Fitting a minibinder to the surface of PACRG

An oily patch on a protein poses a problem of shape. Leucines and phenylalanines favor being covered, but they offer few directional bonds to hold a partner in one orientation, so a binder has to match their contours while accommodating the charges nearby. This site on PACRG, from the fish group Clupeocephala, was such a surface, with aromatic and aliphatic side chains lying beside acidic ones.

The target sequence was: SCAIQVGGFLQLCGRLLQVDIEKLDYYHYLPLFFDGLCETEHPYEFFARQGIHDMLEHGGSKILPTVPQLIIPIKNALNTRNRQVICTTLKVLQHLVVSGEMVGEALVPYYRQILPILNIFKNINNPS

The starting design was a minibinder of 64 residues: SLKKRILKKRFKKLMKNITKRYKKRKKKRLKKRGKGKSEEEIEAEIIMELAPEFAKELKKIFGL

Every structure and binding outcome described here was computed, and none was measured.

The binder met the target with two helices. The first laid Leu7, Phe11, Met15, Ile18 and Tyr22 along the surface, while Lys8 and Lys23 formed salt bridges. The second contributed residues including Ile47, Ala51, Phe54, Ala55 and Phe62. Each mutation was made in the best binder so far, called the baseline, which at first was the starting design.

With phenylalanine in place of Ile18, binding was predicted to weaken. The isoleucine, on the first helix, had rested against the target's Phe47, and the mutant could not be placed on the target with confidence. A rigid ring may have been too bulky for that space.

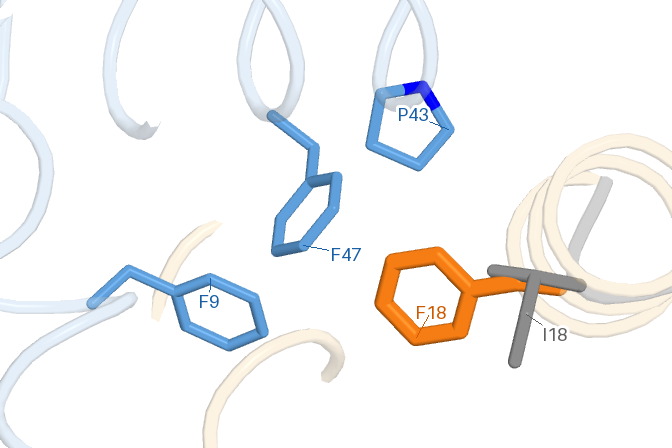
Phenylalanine in place of Ile18 near the target's Phe9, Pro43 and Phe47, with the old side chain gray, the new one orange and target residues blue. Each close-up shows one of several predicted models, with close polar atoms joined by dashes; the discussion ignores those that don't recur across predictions.

Predicted affinity with glutamine in place of Tyr22 stood far below that of the baseline. The tyrosine had lain against His42 and Pro43 in a target loop, and without it no reliable bound arrangement emerged. Aromatic rings stack well on proline and histidine, and a flexible amide probably could not supply the same broad face.

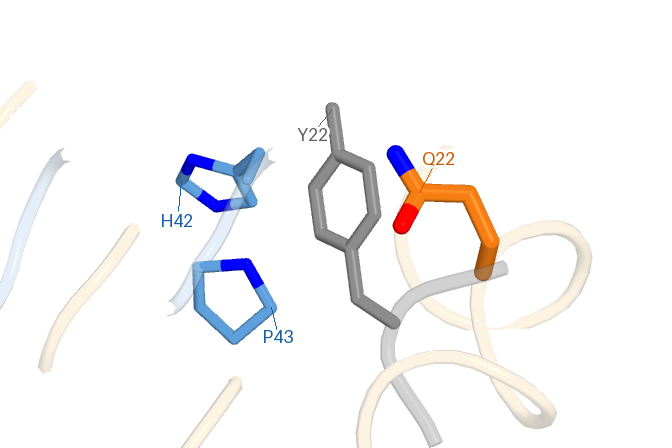
Glutamine in place of Tyr22, beside the target's His42 and Pro43.

The computed effect of alanine in place of Leu7 was negative. The leucine had leaned on the target's His28, whereas the mutant's position was uncertain. A lone methyl group was likely too short to span the gap.

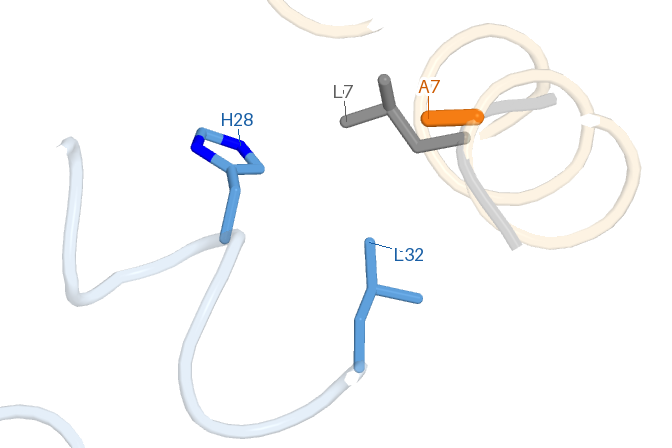
Alanine in place of Leu7, with the target's His28 and Leu32.

Glutamate in place of Leu7 amounted to a large predicted setback. Again, no dependable complex replaced the one in which leucine met the target's His28. Glutamate has more reach than alanine, but partly burying a charge is costly, so the two results suggested a need for both length and nonpolar character.

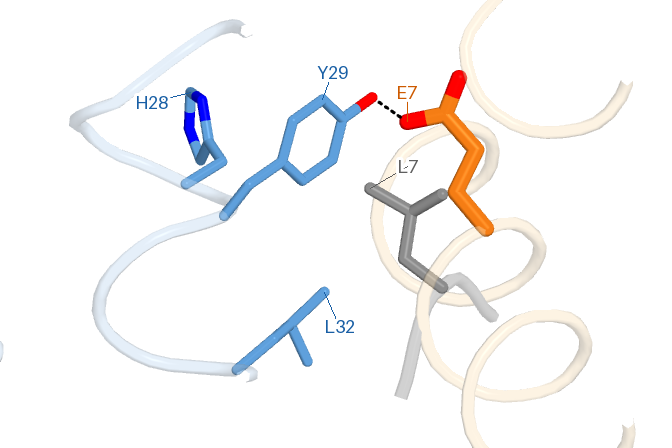
Glutamate in place of Leu7, near the target's His28, Tyr29 and Leu32.

The mutant with glutamate in place of Lys23 was expected to associate far less readily than the baseline. The lysine had formed a salt bridge with the target's Glu41. Reversing the charge presumably turned attraction into repulsion, although the mutant's placement was too doubtful to show this.

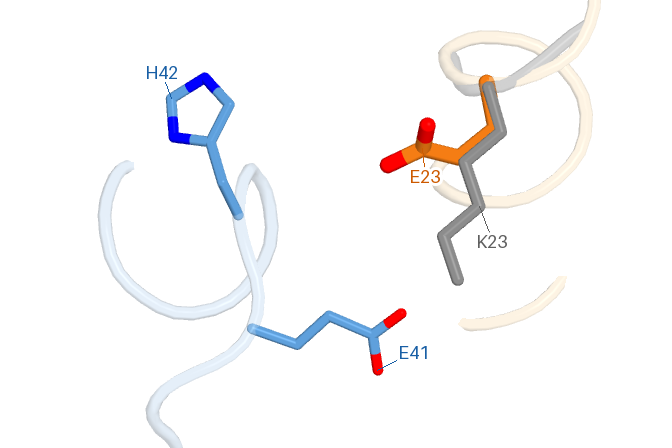
Glutamate in place of Lys23, overlaid on the earlier design's pose, with the target's Glu41 and His42.

Serine in place of Ile47 appeared to impair modelled binding. From the second helix, isoleucine had touched the target's His42, Pro43, Phe46 and Phe47. Serine kept the contact with Phe46 and made a hydrogen bond to His42, but let go of Pro43 and Phe47. The new bond apparently did not repay the lost hydrophobic packing.

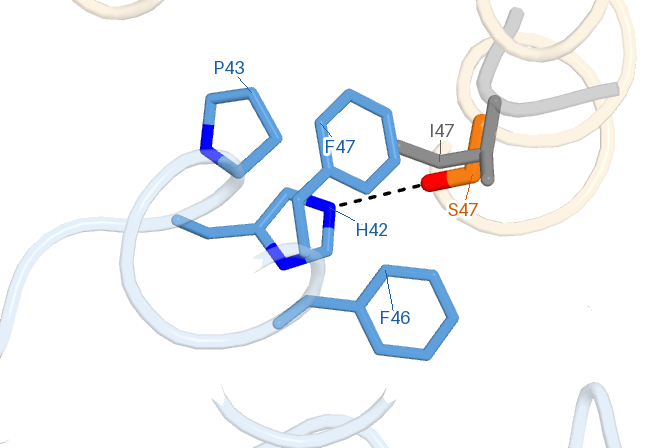
Serine in place of Ile47, among the target's His42, Pro43, Phe46 and Phe47.

When histidine was put in place of Ala55, the hold on the target was predicted to weaken sharply. This second-helix alanine had sat against the target's Cys13 and Leu17, and the mutant found no convincing fit. There may have been little room for anything beyond a methyl group.

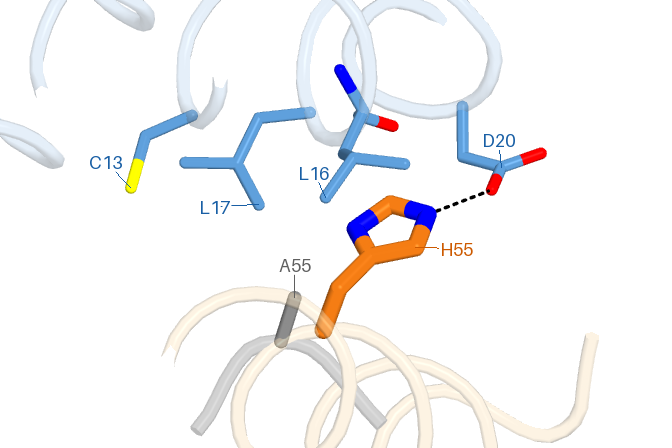
Histidine in place of Ala55, near the target's Cys13, Leu16, Leu17 and Asp20.

With tyrosine in place of Ala55, computed affinity fell far below the baseline's. Alanine's contacts with the target's Cys13 and Leu17 again gave way to an unresolved complex. That two chemically different rings fared alike pointed to size as the difficulty.

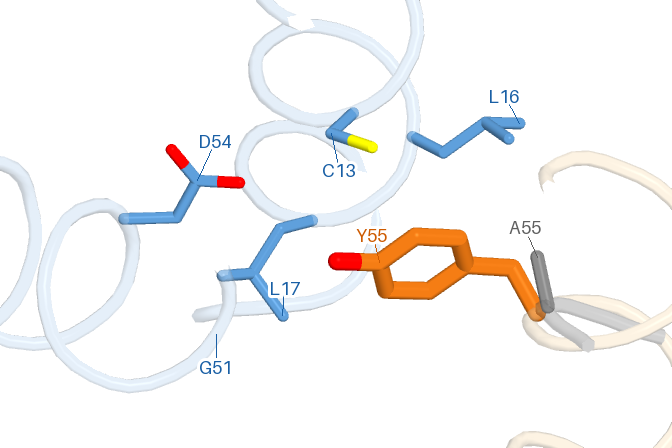
Tyrosine in place of Ala55, with target residues including Cys13, Leu16 and Leu17.

Tyrosine in place of Phe11 had a negative effect on predicted binding. The original ring had nestled against Leu32 and Phe33 on a target helix, and the mutant had no well-defined position. Tyrosine adds only a hydroxyl, which may have been crowded or left without a partner in those oily surroundings.

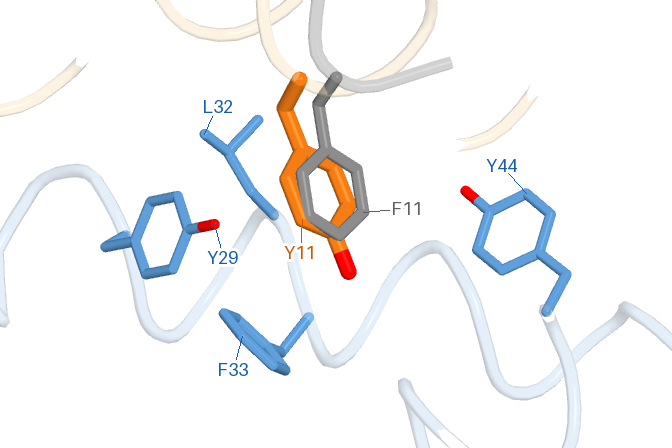
Tyrosine in place of Phe11, among the target's Tyr29, Leu32, Phe33 and Tyr44.

For valine in place of Phe11, the prediction was a severe setback. No trustworthy arrangement remained once the ring covering the target's Leu32 and Phe33 was gone. Valine is hydrophobic too, but was probably too small to fill the space.

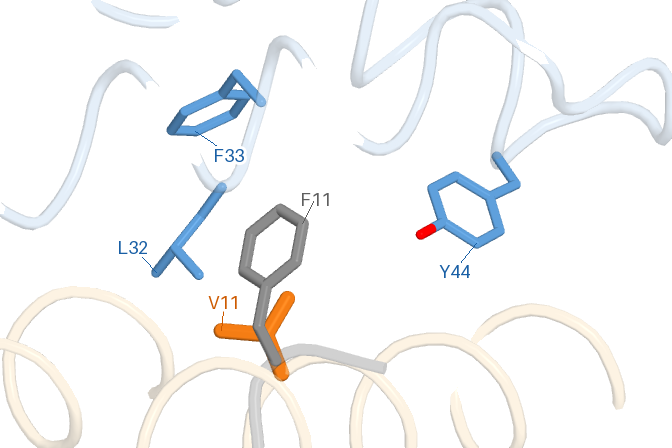
Valine in place of Phe11, laid onto the earlier design's pose, with the target's Leu32, Phe33 and Tyr44.

A binder with isoleucine in place of Phe11 was predicted to associate much less readily than the baseline. It too lacked a credible docking position. Taken together, the substitutions here suggested that the target's Leu32 and Phe33 suited a large, flat, wholly nonpolar side chain.

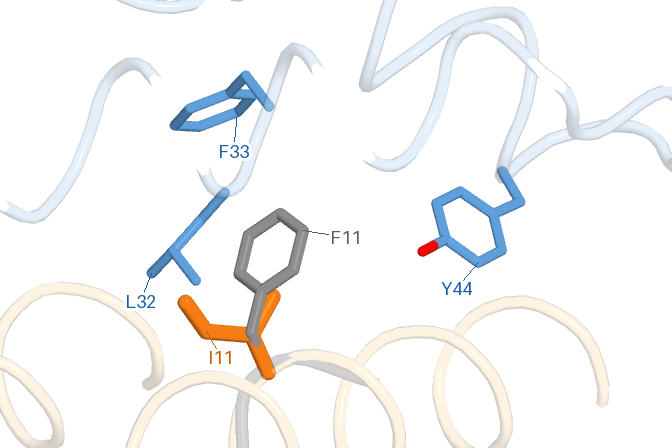
Isoleucine in place of Phe11, superimposed on the earlier design's pose, with the target's Leu32, Phe33 and Tyr44.

Leucine in place of Ala51 appeared to have little effect on computed binding. Alanine, on the second helix, had touched the target's Phe9, and leucine reached Leu12 as well. The position evidently had room, but the added contact brought no clear benefit, and the starting design remained the baseline.

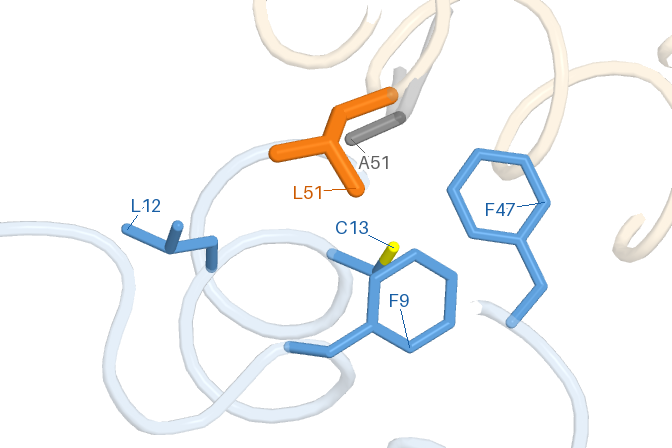
Leucine in place of Ala51, near the target's Phe9, Leu12, Cys13 and Phe47.

With arginine in place of Lys8, binding was expected to strengthen. Both side chains lay against the target's Leu32 and formed a salt bridge with its Asp35, while elsewhere the binder's Phe54 lost touch with the target's Phe33. The contacts alone did not explain the gain, though arginine's flat guanidinium group may have paired better with the carboxylate. This mutant became the baseline.

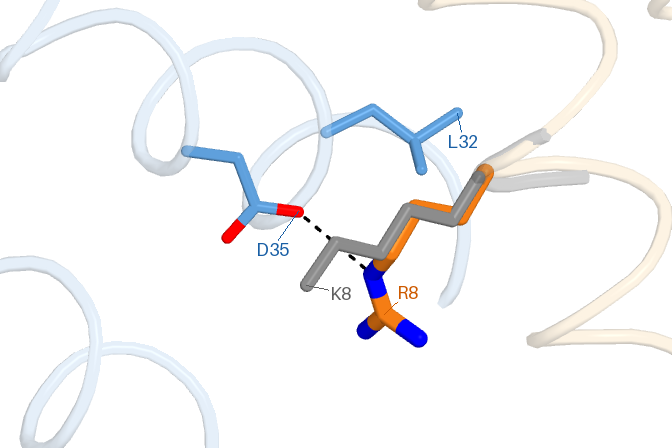
Arginine in place of Lys8, beside the target's Leu32 and Asp35.

Modelled affinity with serine in place of Tyr22 stood far below that of the new baseline. With no ring to cover the target's His42 and Pro43, the binder could not be positioned reliably. As with glutamine, a polar group seemed a poor substitute for an aromatic surface, and the tyrosine stayed.

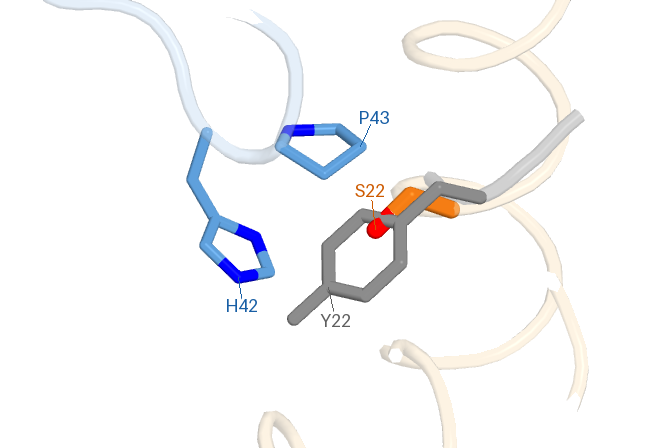
Serine in place of Tyr22, with the target's His42 and Pro43.

The predicted effect of leucine in place of Ile61 was positive. Neither residue, late in the second helix, made a lasting contact with the target. However, the binder's Leu7 shifted from the target's His28 onto Tyr29 and Leu32. Leucine favors helices more than isoleucine does, and it may have helped indirectly by changing how the binder's helices settled. The mutation was carried forward with Arg8.

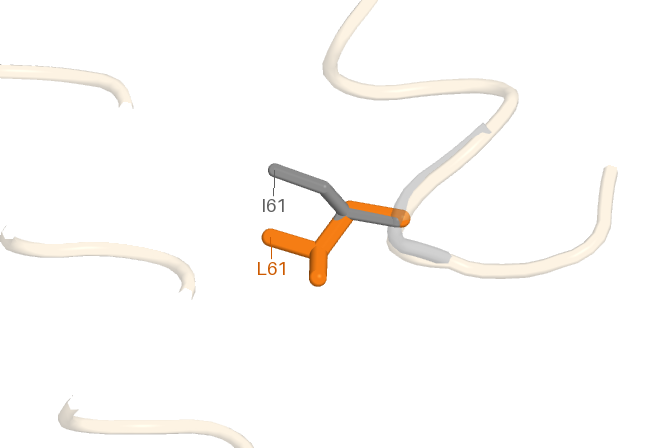
Leucine in place of Ile61, with no target residue near enough to be drawn.

Leucine in place of Phe54 came out as a roughly neutral change in the predictions. In the baseline, the ring touched the target's Leu16 and Phe47, while leucine touched Phe9 and Phe47. One hydrophobic contact apparently stood in for another, and the phenylalanine was retained.

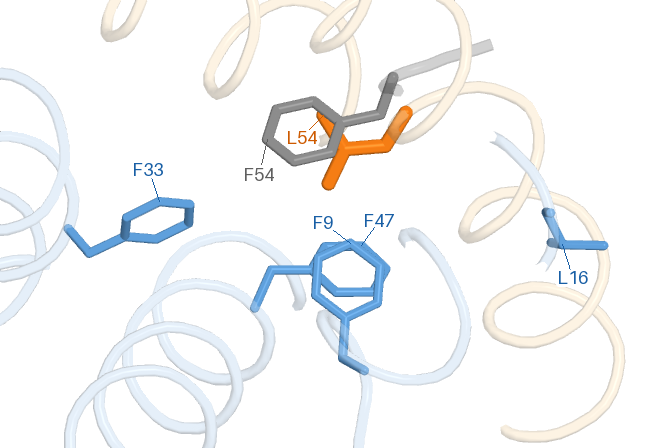
Leucine in place of Phe54, among the target's Phe9, Leu16, Phe33 and Phe47.

The mutant with arginine in place of Ala51 was predicted to associate more readily than the baseline. By then, alanine only grazed the target's Cys13, Leu16 and Phe47. Arginine made a hydrogen bond to the backbone of the target's Arg15 and lay against Gln18 in the same loop. The binder's Ile47 also traded the target's His42 for Leu10, and the binder's Met48 met the target's Cys2. Since leucine here had made little difference on an earlier baseline, the gain plausibly came from a long reach ending in a hydrogen bond donor. Arg51 joined the baseline.

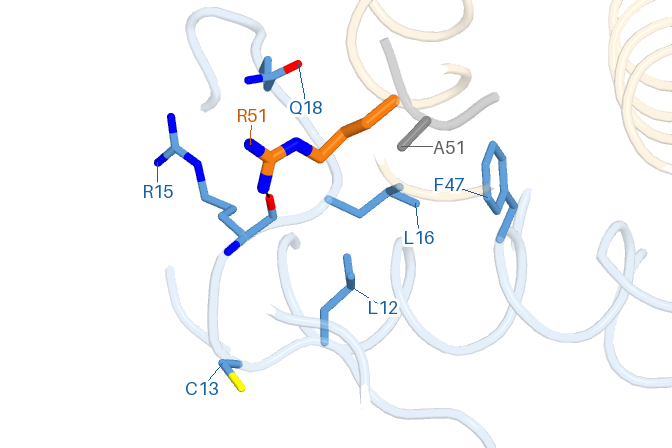
Arginine in place of Ala51, with target residues including Arg15, Leu16 and Gln18.

Arginine in place of Lys13 appeared to impair predicted binding. Neither side chain engaged the target steadily from this first-helix position, yet the binder's Lys16, Ile47 and Met48 lost their respective contacts with the target's Tyr44, Leu10 and Cys2. A small shift of the whole binder was possible, but its cause was unclear. The mutation was dropped.

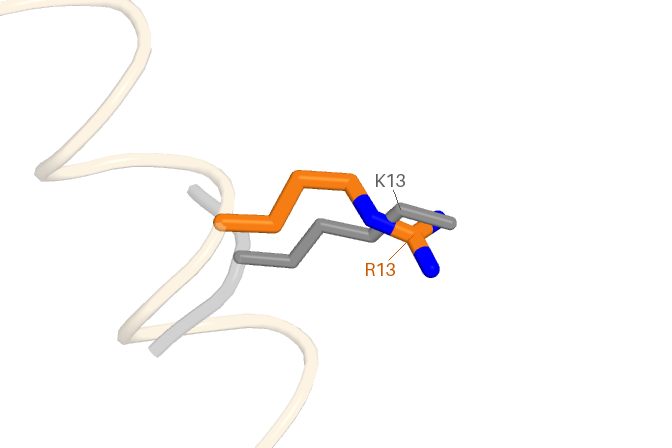
Arginine in place of Lys13, with no target residue within drawing distance.

When arginine was put in place of Lys12, binding was expected to persist about unchanged. Both residues merely brushed the target's Tyr44. The binder's Ile47 regained the target's His42 and its Leu58 met the target's Leu17, while its Met48 parted from the target's Cys2. These exchanges may have cancelled out, and the baseline stayed as it was.

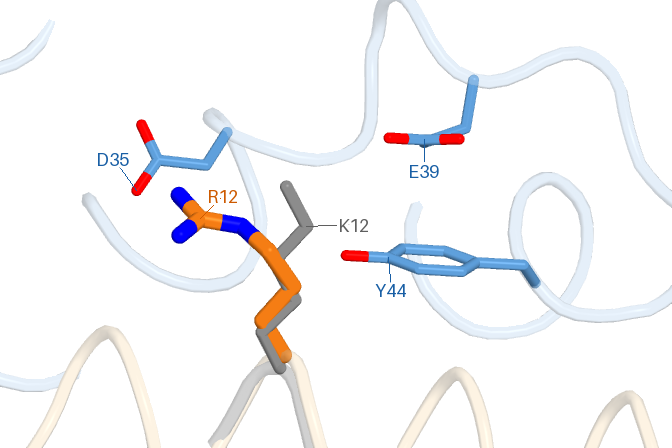
Arginine in place of Lys12, near the target's Asp35, Glu39 and Tyr44.

The best design overall carried arginine in place of Lys8, arginine in place of Ala51 and leucine in place of Ile61. It was predicted to bind far better than the starting design, and its interface was modelled with confidence.

Its sequence was: SLKKRILRKRFKKLMKNITKRYKKRKKKRLKKRGKGKSEEEIEAEIIMELRPEFAKELKKLFGL

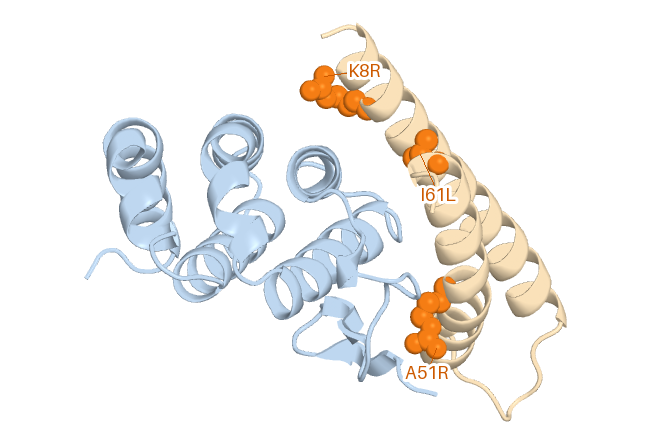
The whole final complex, with the target pale blue, the binder pale orange and the side chains that differ from the start as orange spheres.

Against this target, the predictions favored a closely fitted hydrophobic face. On the binder, that meant phenylalanine at position 11 over the target's Leu32 and Phe33, tyrosine at 22 over its His42 and Pro43, leucine at 7, and isoleucines at 18 and 47 against its Phe47. Binder position 54 accepted either phenylalanine or leucine, while 55 did best as a small alanine. Around that face, the predictions favored long, positive side chains with specific partners: Arg8 for the target's Asp35, Lys23 for its Glu41, and Arg51 for the backbone of its Arg15. Away from direct contact, leucine was preferred at binder position 61.

The predictions argued against acidic residues at binder positions 7 and 23, rings at 18 and 55, smaller side chains at 7, 11, 22 and 47, and even an added hydroxyl at 11. Nor did they reward arginine everywhere, since it improved computed binding only where it had a carboxylate or a backbone group of the target to hold.